Scientist: How does a small helical binder grip a surface that mixes greasy side chains with polar groups, which give up water only at a cost? The target is a bacterial peptidase M4 C-terminal domain-containing protein.

Target: MNRGALKGPFFYGRRKPLPRNGGVHTNSGIVNKAAYLLSQGGTHYGVSVTGIGRDKMGNIFYRALAYYLTPTANFSQLRAACVQAAADLYGSTSQEVNAVKQAFNAVGVY

Starting binder: MSLKDIAILMVALTMAGKDELAEKFDKYAAGELSDEEAEEFKEQFRAVVERTGNPAVQEAFDRLVNQ

Structure prediction before any mutation:
């Protein structure tokens, strides 16, 4: 884990206490990585995600945003909404539902 | 800016295949772009928003650039 002089978010159990100006852990960055991994696949922090393509990623997110997400939602609620949207579209046991869970796991959202 | 708005916009960029612009969105939101870079980012993003024709995307974009 500690390969070289890495710091910050790589410490287990650590909240992200870094100053807002010095942090790269913005809400947009978390969403970007989750959407990218879901669409294109990859491994992030040791978590592998099966990519399902841009169209399915878009279908899942926009269904979640239209039907399940409120303007005050947090990240756990975004994950839950996307899981439900994927289940609606592709089935509760589908590869797509599993890929959504993997993508959010990879960005630390449970 | 709400998490919902961030997601609406990021998904629009990712669906359009604008992965580099999506990464710039992170930097824009973090205040890490120069003034010139931020204006270029907004122009490129506006073009994506206009091509989508989606009012929800347009409204989220307007909130982003008017912060």

Colleague: It must bury the greasy parts while finding partners for the polar ones. Every structure and binding outcome here is a prediction from a modeled complex, not a measurement. Mutated residues are the binder's, and the residues they contact are the target's.

Scientist: What about T14H, A22G and D26S? T14 meets R54 and M57, A22 grazes N32, and D26 hydrogen-bonds to S28 and G29.

Colleague: Predicted binding is improved, making this the parent sequence. H14 keeps the backbone bond to R54, bonds to N32 and lies against A35 and Y36, while S26 still bonds to S28. Histidine's polar ring plausibly suits this mixed patch, though three mutations share the credit.

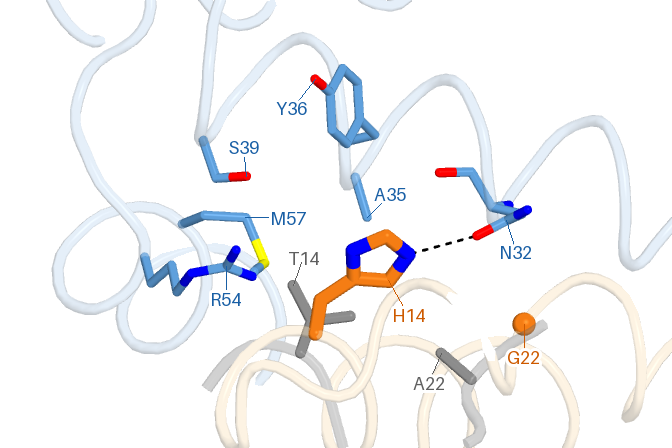
T14H and A22G near target N32, A35, Y36 and R54, with old side chains gray, new ones orange and target residues blue. In every panel, a dashed line is a polar contact in that particular model; the text follows the consensus of the predictions, so the two can differ.

Scientist: Then H14F, M15A and G22P? Besides those H14 contacts, M15 rests on G58 and Y62, and G22 brushes N32.

Colleague: Predicted binding is sharply reduced. F14 still covers A35 and Y36 but cannot donate histidine's side-chain hydrogen bond, a possible cause. A15 only skims R54.

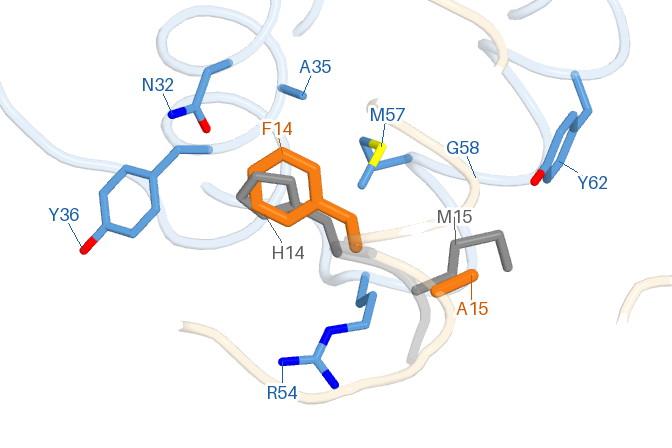
H14F and M15A near target N32, Y36, R54 and Y62.

Scientist: And I8F, M10H and G22E? I8 contacts Y62 and L65, M10 covers S28, V31 and N32, and G22 is beside N32.

Colleague: They leave predicted binding essentially unchanged, so the parent stays. F8 leans on Y62 and L65, and H10 bonds to S28. Lost interactions, including binder D19's salt bridge to R54, may offset the gains.

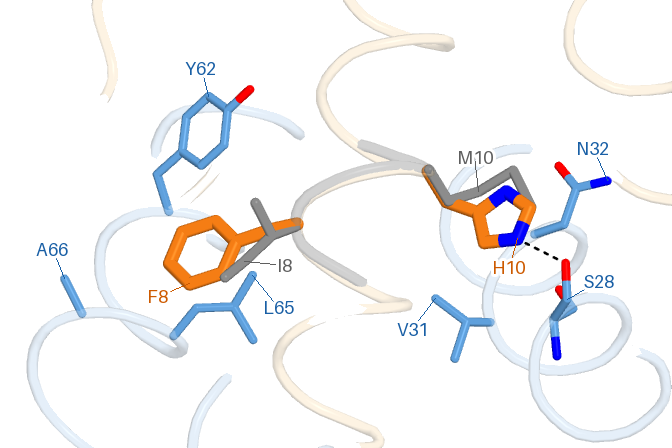
M10H and I8F near target S28, V31, Y62 and L65.

Scientist: Consider L3F, M10R, D19E and A29S. L3 sits against N74, F75 and L78, M10 spans S28 to N32, D19 pairs with R54, and A29 touches V24.

Colleague: The result is greatly reduced predicted binding. F3 reaches more residues, R10 bonds to S28 and E19 keeps the salt bridge. However, S29 leaves V24 and binder I6 loses N27 and V31, so added bulk may unseat the first helix.

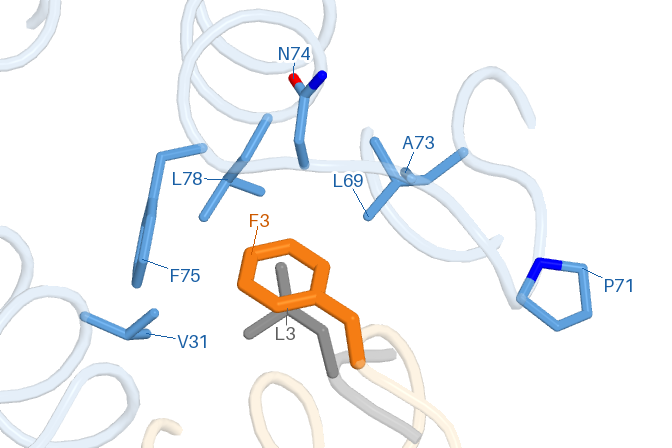
L3F near target L69, N74, F75 and L78.

Scientist: What of S26E, K27R, A29Q and A47G? S26 contacts H25 and S28, K27 grazes H25, A29 meets V24, and A47 has no steady partner.

Colleague: This design has improved predicted binding and becomes the parent sequence. E26 lies across S28 and G29 and hydrogen-bonds to N32, while the other three make little or no contact. Glutamate's reach is a plausible explanation, though not an isolated one.

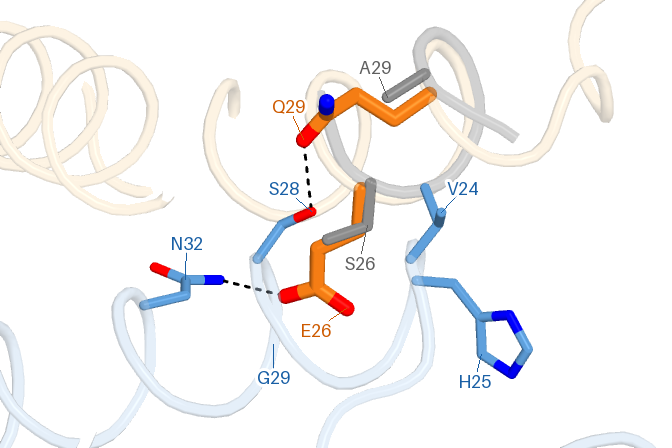
S26E and A29Q near target V24, S28, G29 and N32.

Scientist: How about M10F, A12Q, E26S and Q29F? M10 and E26 both contact S28 and N32, A12's backbone bonds to Y62, and Q29 brushes S28.

Colleague: Predicted binding is reduced by a wide margin. Q12 bonds to Y62, S26 bonds to N32 and F29 reaches V24. F10 retains methionine's partners, but its rigid ring may crowd binder I6, which loses V31.

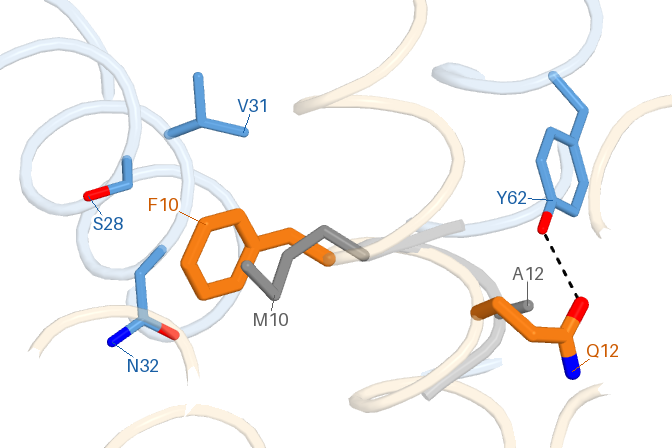
M10F and A12Q near target S28, V31, N32 and Y62.

Scientist: Take I6K, E26H and E32D. I6 nestles against N27, S28 and V31, E26 bonds to N32, and binder E32 has no steady contact.

Colleague: Here predicted binding is heavily reduced. K6 and H26 make only glancing contacts, and binder M10 loses S28. Lysine's charge probably fits poorly beside V31, and losing the N32 bond may compound that.

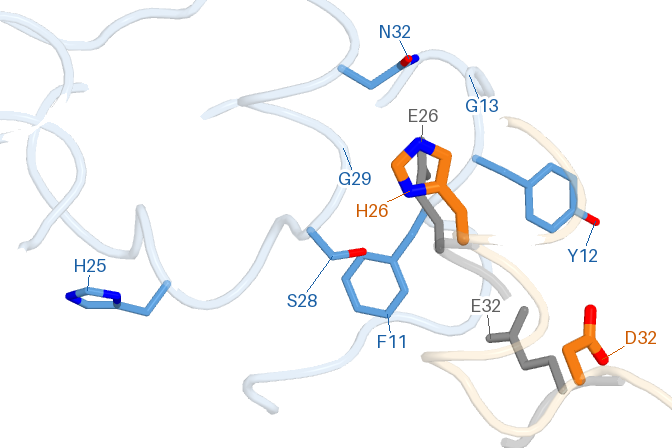
E26H and E32D near target H25, S28, G29 and N32.

Scientist: And L3F, D19T and V57I? L3 adjoins F75 and L78, D19 pairs with R54, and binder V57 touches Y62.

Colleague: These give reduced predicted binding. T19 cannot form the salt bridge, and I57 only skims Y62. F3 again spreads further while binder I6 loses V31, suggesting that the ring disturbs nearby packing.

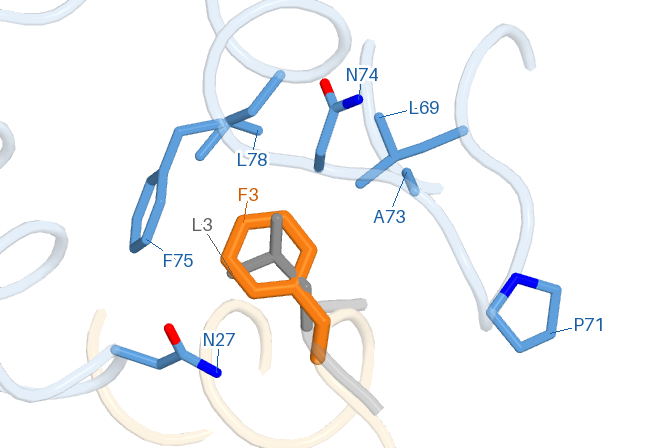
L3F near target N27, L69, F75 and L78.

Scientist: What happens with M10V, H14F and G22P? M10 covers S28, V31 and N32, H14 bonds to N32, and G22 grazes it.

Colleague: Predicted binding is reduced. V10 falls short of S28, and F14 forfeits the N32 hydrogen bond. P22's backbone gains a bond to N32, apparently without compensating.

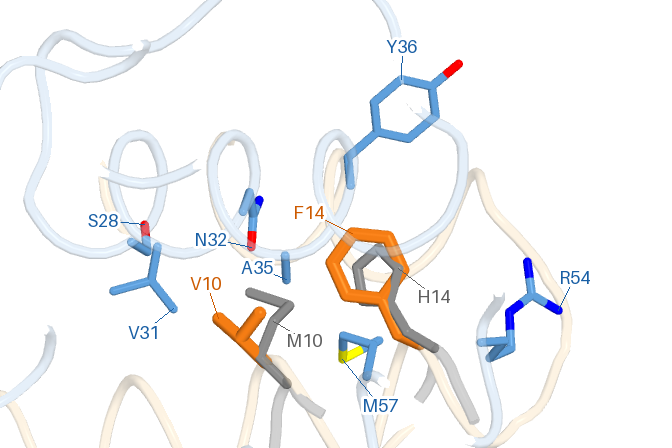
H14F and M10V near target S28, V31, N32 and Y36.

Scientist: Suppose we take E23T, E26A and V57A. E23 brushes N32, E26 bonds to it, and binder V57 rests on Y62.

Colleague: That means reduced predicted binding. T23 still only brushes N32, A26 loses the bond and A57 leaves Y62. Both alanines are probably too short for those partners.

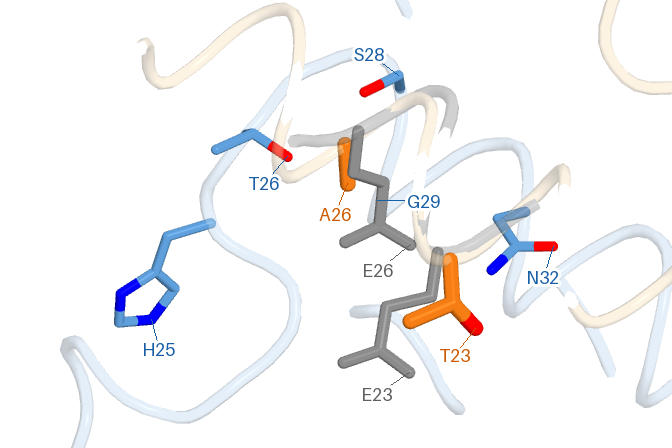
E26A and E23T near target S28, G29 and N32.

Scientist: What about I8L, M15A and F25L? I8 contacts Y62 and L65, M15 lies on G58 and Y62, and F25 has no steady partner.

Colleague: With these, predicted binding is improved, and they enter the parent sequence. L8 nestles against Y62 and L65, while A15 skims R54 and M57. Binder H14 adds a bond to N32's backbone, and D19 meets Y36. The helix may seat better, and M15A alone now looks a less likely cause of the earlier loss.

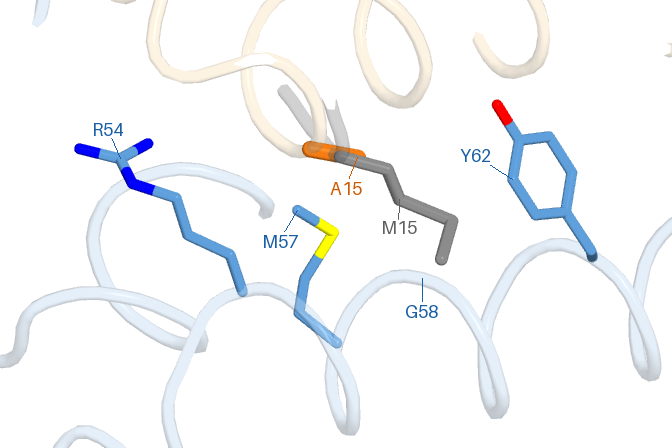
M15A near target R54, M57, G58 and Y62.

Scientist: Then E23T, Q29S and N54M? E23 grazes N32, Q29 now bonds to S28, and binder N54 brushes Y62.

Colleague: Predicted binding is about unchanged, and the parent is retained. S29 loses its bond, and M54 settles on Y62 as binder V57 leaves it, perhaps an even trade.

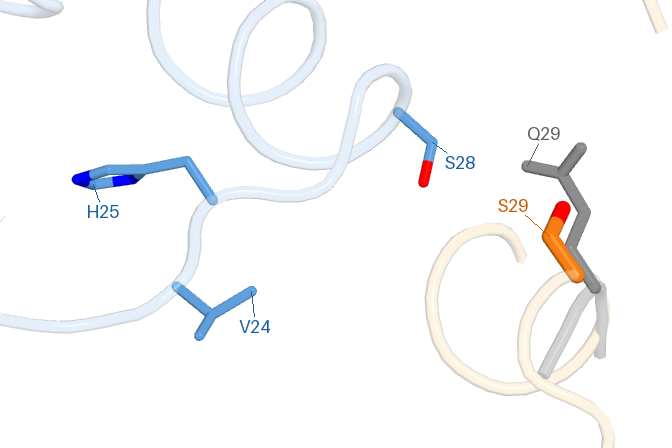
Q29S near target V24, H25 and S28.

Scientist: And A7V, M10Q and E26S? A7 touches L65, while M10 and E26 both contact S28 and N32.

Colleague: Unchanged predicted binding, more or less, so the parent stands. V7 reaches V31, F61, L65 and L78, and both Q10 and S26 bond to S28. Those gains may balance contacts lost by binder K4, L8 and V11.

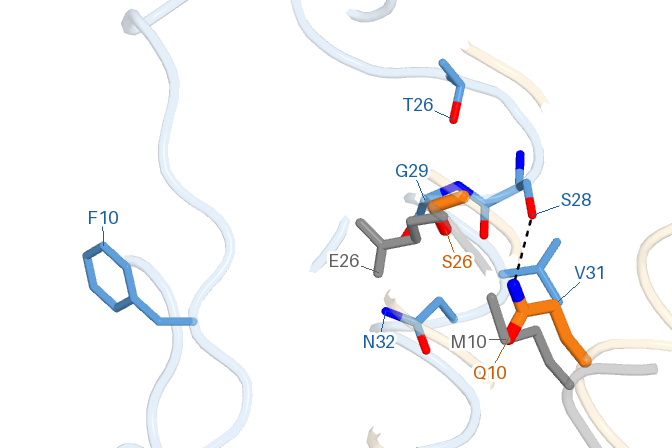
E26S and M10Q near target S28, G29, V31 and N32.

Scientist: Consider A7G, D19N and E32F. A7 meets L65, D19 contacts Y36 and R54, and binder E32 grazes K16.

Colleague: Predicted binding is strongly reduced. G7 scarcely reaches L65, neutral N19 keeps Y36 but loses the salt bridge, and F32 finds no steady partner. Glycine may also loosen the helix.

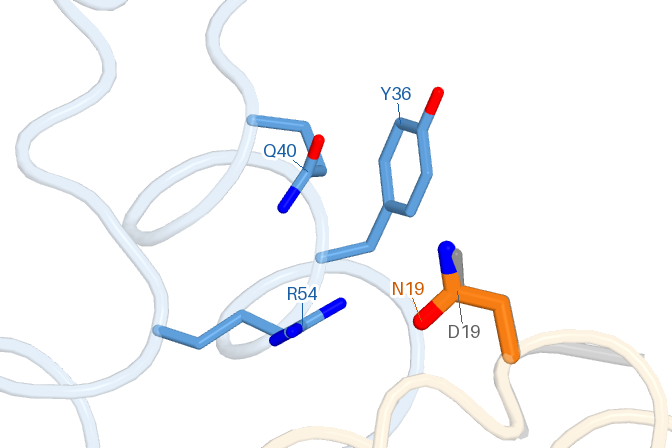
D19N near target Y36, Q40 and R54.

Scientist: How do M10H, A15Y and N54F fare? M10 covers S28, V31 and N32, A15 skims R54 and M57, and binder N54 brushes Y62.

Colleague: They bring a large reduction in predicted binding. H10 bonds to S28 but loses V31, Y15 meets G58, and F54 meets Y62. These contacts do not readily explain so large a drop.

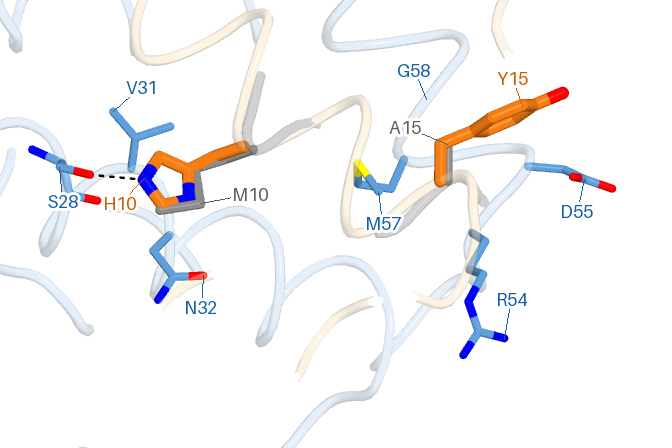
M10H and A15Y near target S28, V31, R54 and G58.

Scientist: What of M10Q, H14F and E26S? All three original residues contact N32, with H14 and E26 hydrogen-bonding to it.

Colleague: Predicted binding is much reduced. Q10 bonds to N32, but F14 and S26 do not. M10Q and E26S were tolerated alongside A7V, which casts suspicion on H14F, although valine may have compensated there.

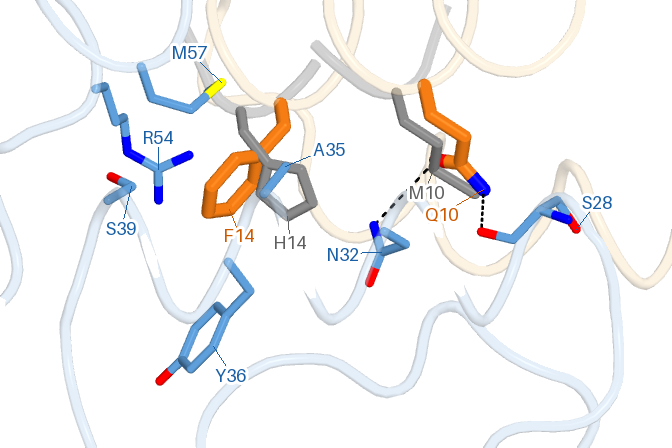
H14F and M10Q near target S28, N32, A35 and Y36.

Scientist: And L3Y, A7Q and Q29S? L3 lies against N74, F75 and L78, A7 touches L65, and Q29 bonds to S28.

Colleague: The binder shifts position, and predicted binding is severely reduced. Y3 only grazes N27, Q7 moves to V31, S29 loses contact, and binder I6 loses its partners. Larger, more polar side chains probably do not fit this greasy patch.

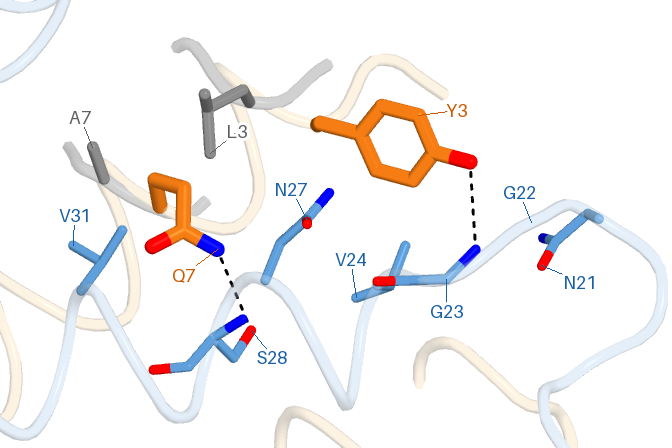
L3Y and A7Q near target V24, N27, S28 and V31.

Scientist: Which design comes out best overall?

Colleague: The parent sequence completed by I8L, M15A and F25L. Its predicted binding is greatly improved over the start, and its interface is modeled with confidence.

Final binder: MSLKDIALLMVALHAAGKDELGEKLERYQAGELSDEEAEEFKEQFRGVVERTGNPAVQEAFDRLVNQ

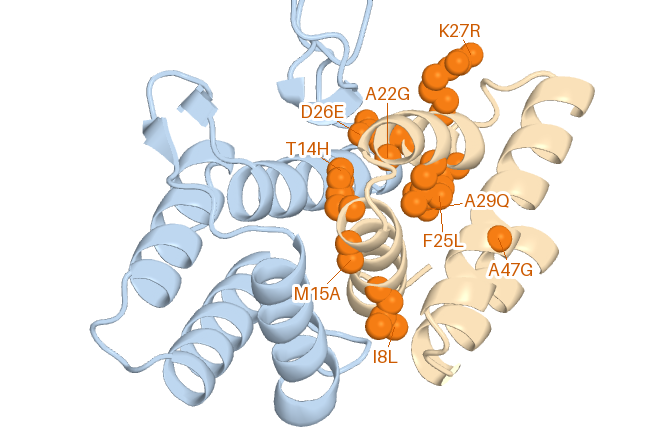
The final complex, with the target pale blue, the binder pale orange and side chains that differ from the start as orange spheres.

Scientist: So what does this target want?

Colleague: The predictions favor a first helix with aliphatic side chains: binder L3 against target F75 and L78, I6 and M10 against V31, a small residue at 7 against L65, and L8 and V11 against Y62. For polar contacts, they favor binder H14 and E26 hydrogen-bonding to target N32, and D19 pairing with R54, although E26 and that salt bridge can each be lost without a net cost in some combinations.

They disfavor designs with aromatics at binder position 3, lysine at 6, glycine or glutamine at 7, phenylalanine at 14 or a neutral residue at 19. Because mutations always come in groups, these preferences remain inferences, and extra contacts alone do not ensure improved predicted binding.